The binder covered a surface of a Methylobacterium GAF domain-containing protein made up of strands, adjoining loops and a helical tryptophan. Aromatic and small nonpolar side chains lay there among polar and charged ones.

Target sequence: MDRSQVKLEEAHHRLLRVRSLDELVIVLRETARQIAGSDGIAVVLRDGAFCRYVAEDAVGPLWRGQRFPLEACISGWAMLNRQPAVVPDIERDPRVPAWAYKAASMRSLVMVPIGAPVPVAALGSYWCTFVEPDPDTVQRLQALADMATAALTRLHFAVA

Starting 63-residue minibinder: MSLADEFIEFLREEKRKAPPEDREWFDFLINIAKTLKKRGRYDVLAEYIPWVIREIRRRARRR

A model of the two together, with the target as the first chain:
Amino acid sequence: MDRSQVKLEEAHHRLLRVRSLDELVIVLRETARQIAGSDGIAVVLRDGAFCRYVAEDAVGPLWRGQRFPLEACISGWAMLNRQPAVVPDIERDPRVPAWAYKAASMRSLVMVPIGAPVPVAALGSYWCTFVEPDPDTVQRLQALADMATAALTRLHFAVA
Amino acid sequence: MSLADEFIEFLREEKRKAPPEDREWFDFLINIAKTLKKRGRYDVLAEYIPWVIREIRRRARRR
Repeated sequence: MDRSQVKLEEAHHRLLRVRSLDELVIVLRETARQIAGSDGIAVVLRDGAFCRYVAEDAVGPLWRGQRFPLEACISGWAMLNRQPAVVPDIERDPRVPAWAYKAASMRSLVMVPIGAPVPVAALGSYWCTFVEPDPDTVQRLQALADMATAALTRLHFAVA
Repeated sequence: MSLADEFIEFLREEKRKAPPEDREWFDFLINIAKTLKKRGRYDVLAEYIPWVIREIRRRARRR
């Protein structure tokens, strides 16, 4: 039994029971890093024209509490384009403002949007070394994002 | 002088006053303002400015 798969199943069961956006964010913060096997994760909420970095779990500080325009961050790109970004080398991907990642020493990332049909959140996973995220890792992150999307849809009809 | 040019100059002045550990953060903000200017997104910039000012004040109080 794979530890990342066990954690993905834990996240699924917890996401079925969340009663608020805050609880959803907590589930992601507590489970996503182990699911990805990464050096850090960040949870991002869309707020109008901005990304709000609201939670993180990483080897060192990231951007929690900060706010960036959608056009200035990879999480905004993923939400606006409604598709994941898989970035094996942050310094070689023109979508990524490399200056934002130097202080955190992050070299690669996966950013998956959350929410349908229009994403309202994103989950980022980051590695400090030159690790190309493999297809299984991307699939687990996409599965987690799909479960979070289903939870958001359920919450929307409950609190509209 | 545009709103963006005024804000960039404000950020450069605040950077000069800031301790060394905050100066890279001001460079992030300057680059964001330049990006918004280049794309003509003055509406987004105007919305961002109040938050940036509050965050500058918050960081100053934590020292």

The binder's second helix ran across target Q66, F68, P69, A72 and W99, and its third lay against target F50 and R67. All structures and binding outcomes described here were computed, not measured.

## Y48H

Binder Y48, in helix 3, rested against target F50, R67 and P69 and hydrogen-bonded to the R67 backbone. The Y48H variant was predicted to perform far worse than its parent, the starting design, and was dropped. It could not be placed reliably; histidine was probably too short and polar to replace tyrosine.

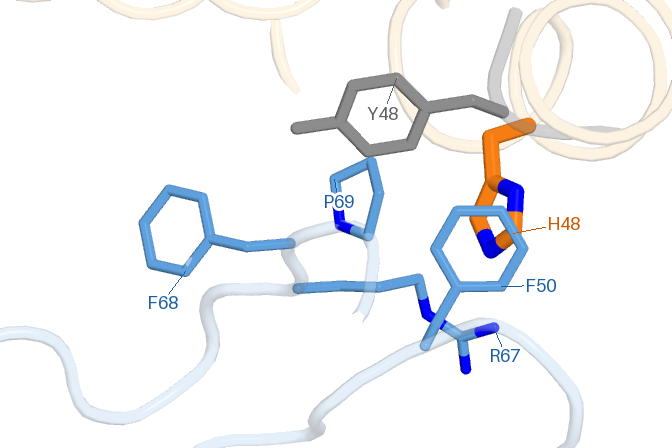
Y48H overlaid on the parent's pose, with the old side chain gray, the new one orange, and target F50, R67, F68 and P69 blue. Throughout, dashed lines are the polar contacts of just the one model drawn; the text goes by what most predictions agree on, which may be fewer bonds.

## E24F and R41Y

Binder E24, in helix 2, grazed target W99, K102 and A103, while binder loop residue R41 formed a salt bridge with target E71. Predicted binding after E24F and R41Y was far worse than the parent's. No dependable pose emerged. Losing the salt bridge may have contributed, but the substitutions were not separated.

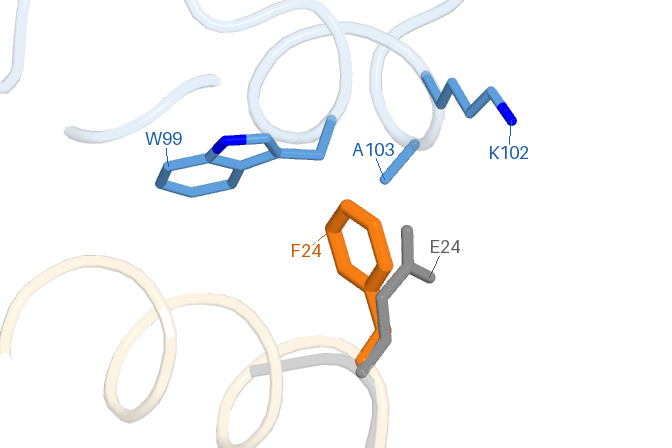
E24F overlaid on the parent's pose near target W99, K102 and A103.

## L29Y

Binder L29, in helix 2, had no consistent target contact. When L29Y was introduced, predicted binding improved greatly, and the variant became the parent. The tyrosine hydrogen-bonded to target Q66, binder W25 gained packing against target W63 and Q66, and binder F28 also reached W63. The added hydroxyl plausibly anchored this part of the helix.

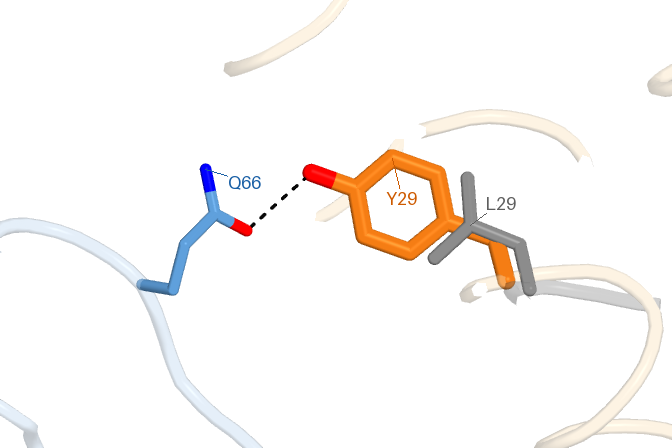
L29Y beside target Q66.

## N31Y

Binder N31, in helix 2, lay against target W99. The N31Y variant performed worse than the parent in the predictions and was set aside. The ring touched target P97 and W99, but binder I32 lost W99, and binder R39 lost a hydrogen bond to the target E71 backbone. Fitting tyrosine among bulky neighbours may have shifted the helix.

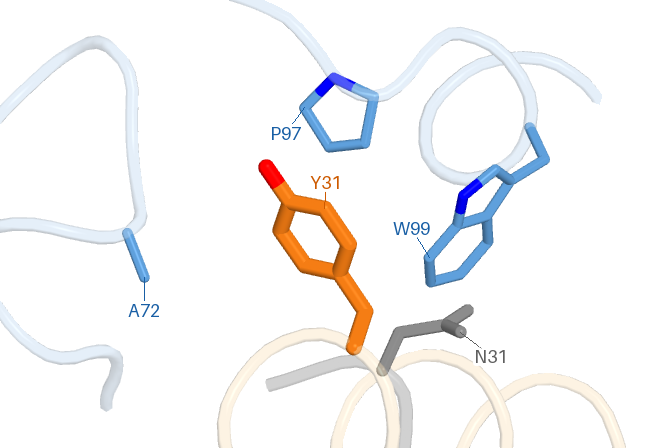
N31Y with target A72, P97 and W99.

## F28G and I32S

In helix 2, binder F28 contacted target W63, F68, W99 and A100, and binder I32 contacted target F68, P69, A72 and W99. Computed binding after F28G and I32S was better than the parent's, and both were carried forward.

G28 only brushed target F68 and W99, and S32 retained just P69. Binder Y29 gained target F68 and binder T35 gained E71 and A72, although binder R39 lost its hydrogen bond to E71 and binder V44 left P69. Smaller side chains may have let the helix settle closer, but neither substitution could be credited alone.

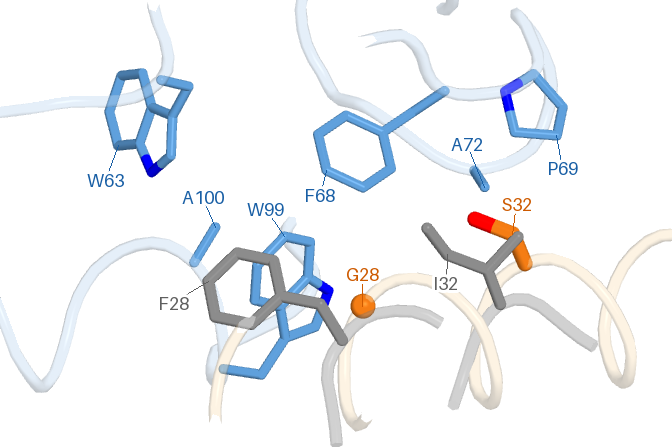
F28G and I32S with target W63, F68, P69, A72, W99 and A100.

## T35N

Binder T35, in helix 2, sat against target E71 and A72. Introducing T35N greatly weakened predicted binding. The variant had no reliable placement; asparagine, more polar and lacking threonine's methyl group, probably packed poorly here.

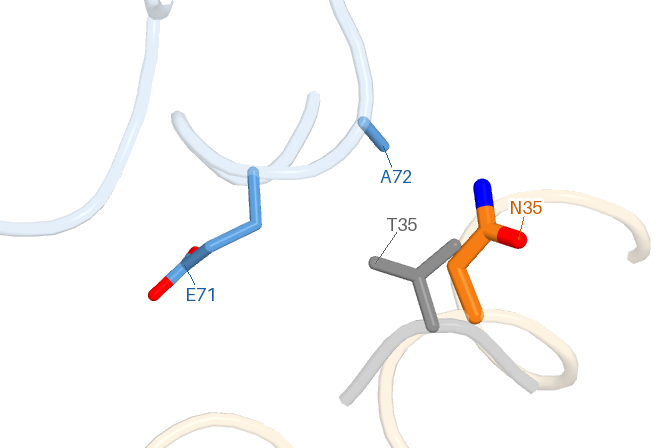
T35N beside target E71 and A72.

## G28V

Binder G28 made only slight contact with target F68 and W99. The G28V variant was predicted to perform worse than the parent. Valine packed against both, but binder Y29 lost target F68 and binder T35 lost target E71, suggesting that added bulk displaced more useful contacts.

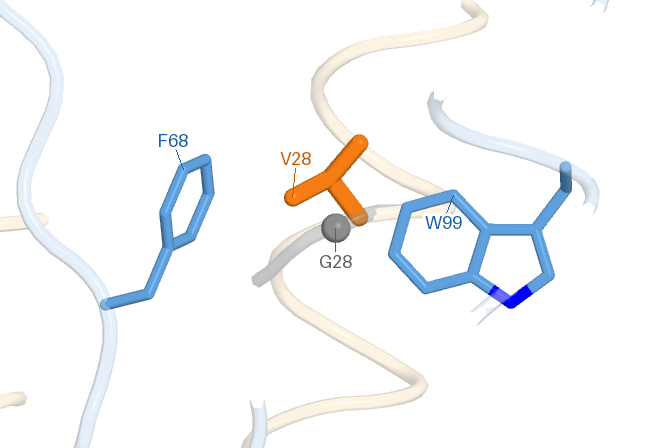
G28V with target F68 and W99.

## Y48A

Binder Y48 now touched target F50, R67, F68 and P69, still hydrogen-bonding to the R67 backbone. Modelled binding after Y48A was far worse than the parent's. No convincing pose was found, presumably because alanine supplied neither the ring nor the hydrogen-bonding group.

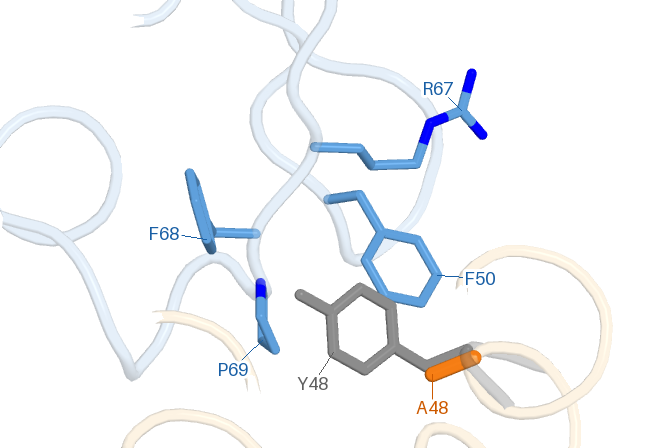
Y48A overlaid on the parent's pose with target F50, R67, F68 and P69.

## T35I

T35I replaced the binder threonine lying against target E71 and A72. Predicted binding was left essentially unchanged, and the parent was retained. Isoleucine kept both contacts, and binder E24 gained packing against target A103. Together with T35N, this suggested that β-branching and nonpolar surface mattered more than the hydroxyl.

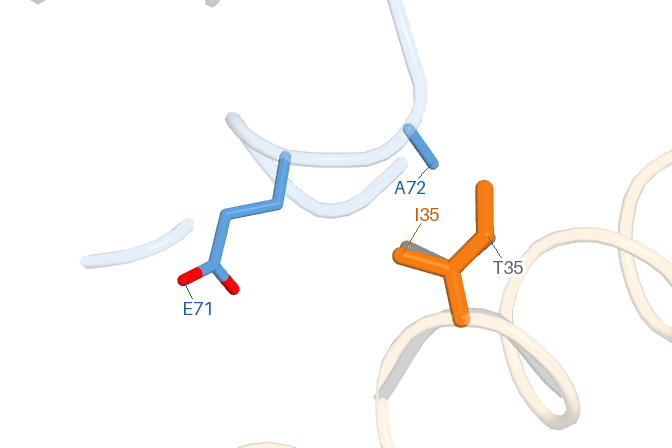
T35I beside target E71 and A72.

## S32D and R41G

Binder S32 touched target P69, and binder R41 paired with target E71. The variant with S32D and R41G performed far worse than the parent in the predictions. Its placement was uncertain. Either a carboxylate facing a nonpolar patch or removal of the salt bridge could have been responsible.

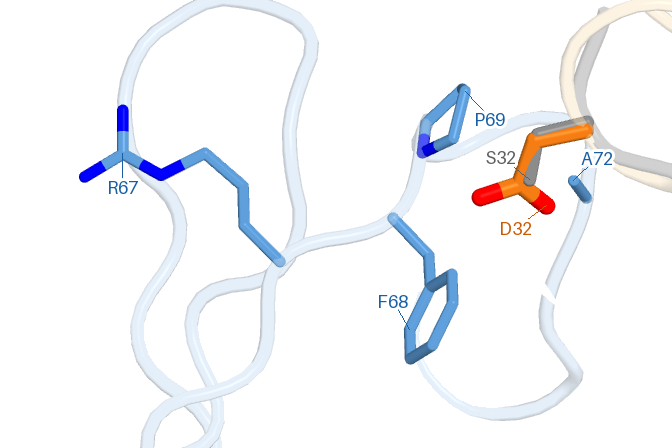
S32D overlaid on the parent's pose with target R67, F68, P69 and A72.

## W25R and G28D

In helix 2, binder W25 lay against target W63, Q66 and W99, while binder G28 skimmed target F68 and W99. Predicted binding after W25R and G28D was far worse than the parent's. No reliable pose resulted, possibly because one or both new charges were costly to bury against this aromatic surface.

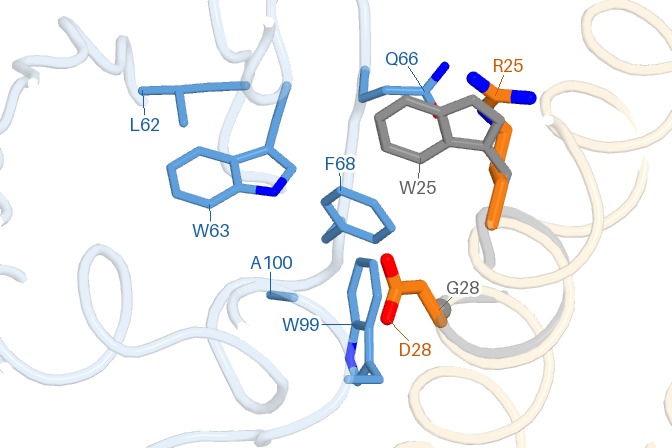
W25R and G28D overlaid on the parent's pose with target L62, W63, Q66, F68, W99 and A100.

## N31Y with G28 and S32 present

Binder N31 still contacted target W99. When N31Y was introduced into this parent, predicted binding improved, and the variant became the new parent. Tyrosine spanned target A72, P97 and W99 with no contacts lost elsewhere. Because the same substitution had been unfavourable earlier, F28G and I32S together had probably made room for the ring.

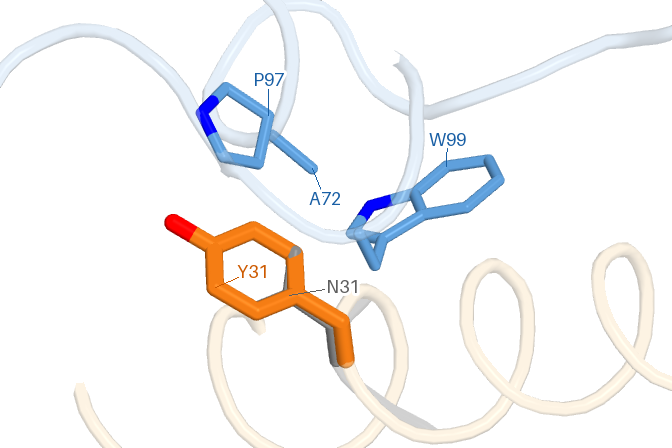
N31Y with target A72, P97 and W99.

## Y48W

Binder Y48 retained its backbone hydrogen bond and its packing against target F50, R67, F68 and P69. The Y48W variant was predicted to perform worse than the parent. Tryptophan kept the bond but lost packing against R67 and F68, although binder W25 gained target F68 and W99. The larger ring apparently fitted the strand less well.

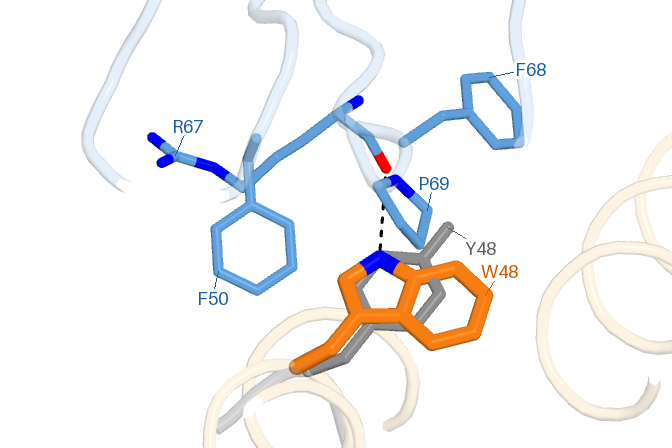
Y48W with target F50, R67, F68 and P69.

## D27I and S32M

In helix 2, binder D27 scarcely reached target W99, and binder S32 touched target P69. Computed binding after D27I and S32M was far worse than the parent's. I27 remained peripheral, whereas M32 contacted target F68, P69, A72 and W99. Binder Y29, T35 and Y48 lost packing against target F68, E71 and R67, respectively. Methionine may have wedged the surfaces apart, though its effect was not isolated.

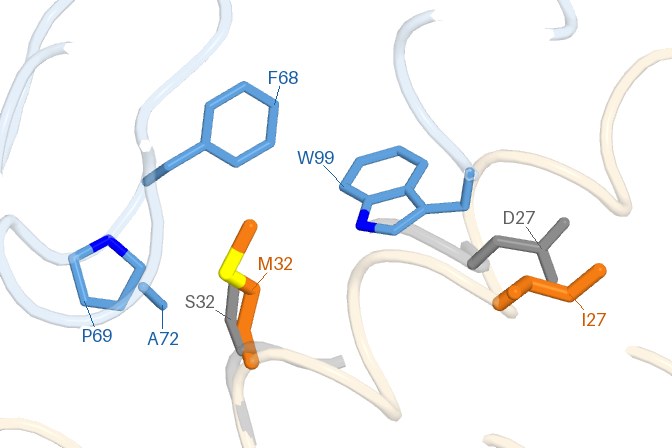
D27I and S32M with target F68, P69, A72 and W99.

## E24N and D27S

Binder E24 lightly touched target W99 and A103, and binder D27 grazed W99. Introducing E24N and D27S left predicted binding about the same, so neither was kept. N24 hydrogen-bonded to the target W99 backbone, S27 stayed marginal, and binder W25 gained target F68 and W99. These added contacts did not explain the unchanged outcome.

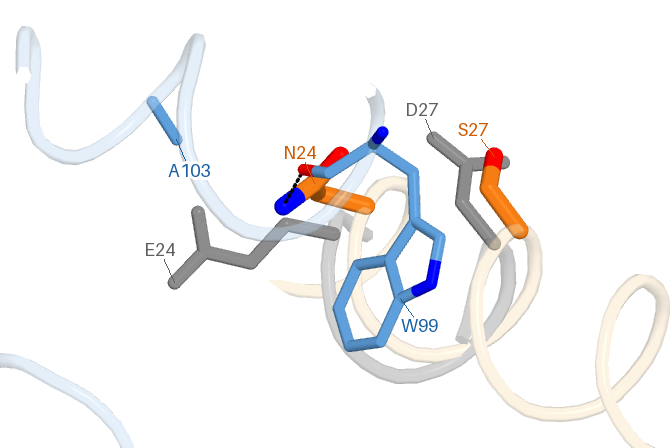
E24N and D27S near target W99 and A103.

## L36Y

Binder L36, in helix 2, rested on target P69. The L36Y variant was predicted to perform far worse than the parent. It could not be positioned with confidence; tyrosine was probably too large for the space beside the proline.

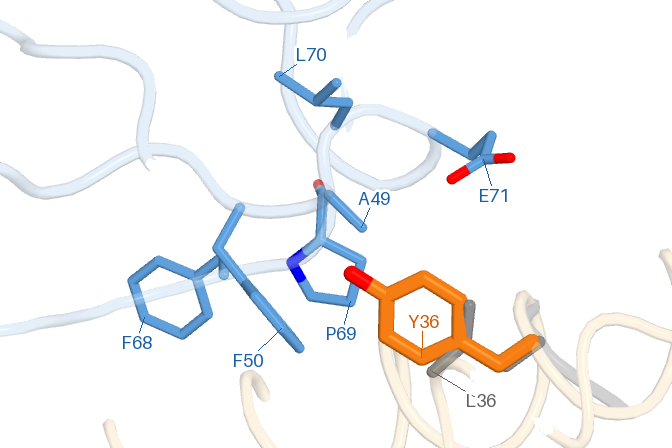
L36Y overlaid on the parent's pose with target A49, F50, F68, P69, L70 and E71.

## Final design and target preferences

The best design carried F28G, L29Y, N31Y and I32S and was predicted to bind far better than the starting design, with a confidently modelled interface.

Final sequence: MSLADEFIEFLREEKRKAPPEDREWFDGYIYSAKTLKKRGRYDVLAEYIPWVIREIRRRARRR

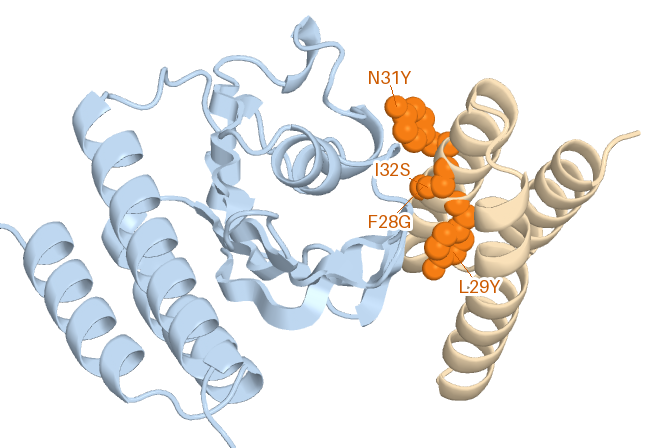
The final complex, with the target pale blue, the binder pale orange, and side chains differing from the start shown as orange spheres.

The predictions favoured aromatic binder residues surrounding a pair of small ones. Tyrosine at 48 covered target F50 and R67 to P69 while bonding to the backbone, and tyrosine at 29 bonded to target Q66, beside binder W25 on target W63. Tyrosine at 31 covered target A72, P97 and W99, but helped only with glycine at 28 and serine at 32. Position 35 accepted threonine or isoleucine, leucine suited 36, and binder R41 maintained the salt bridge to target E71, though neither it nor W25 was tested alone.

The predictions disfavoured histidine, alanine or tryptophan at 48, asparagine at 35, tyrosine at 36 and valine at 28. Paired substitutions also argued against charge at 25, 28 or 32 and bulk at 32. Extra contacts at one position were a poor guide to predicted binding when they came at the expense of neighbouring ones.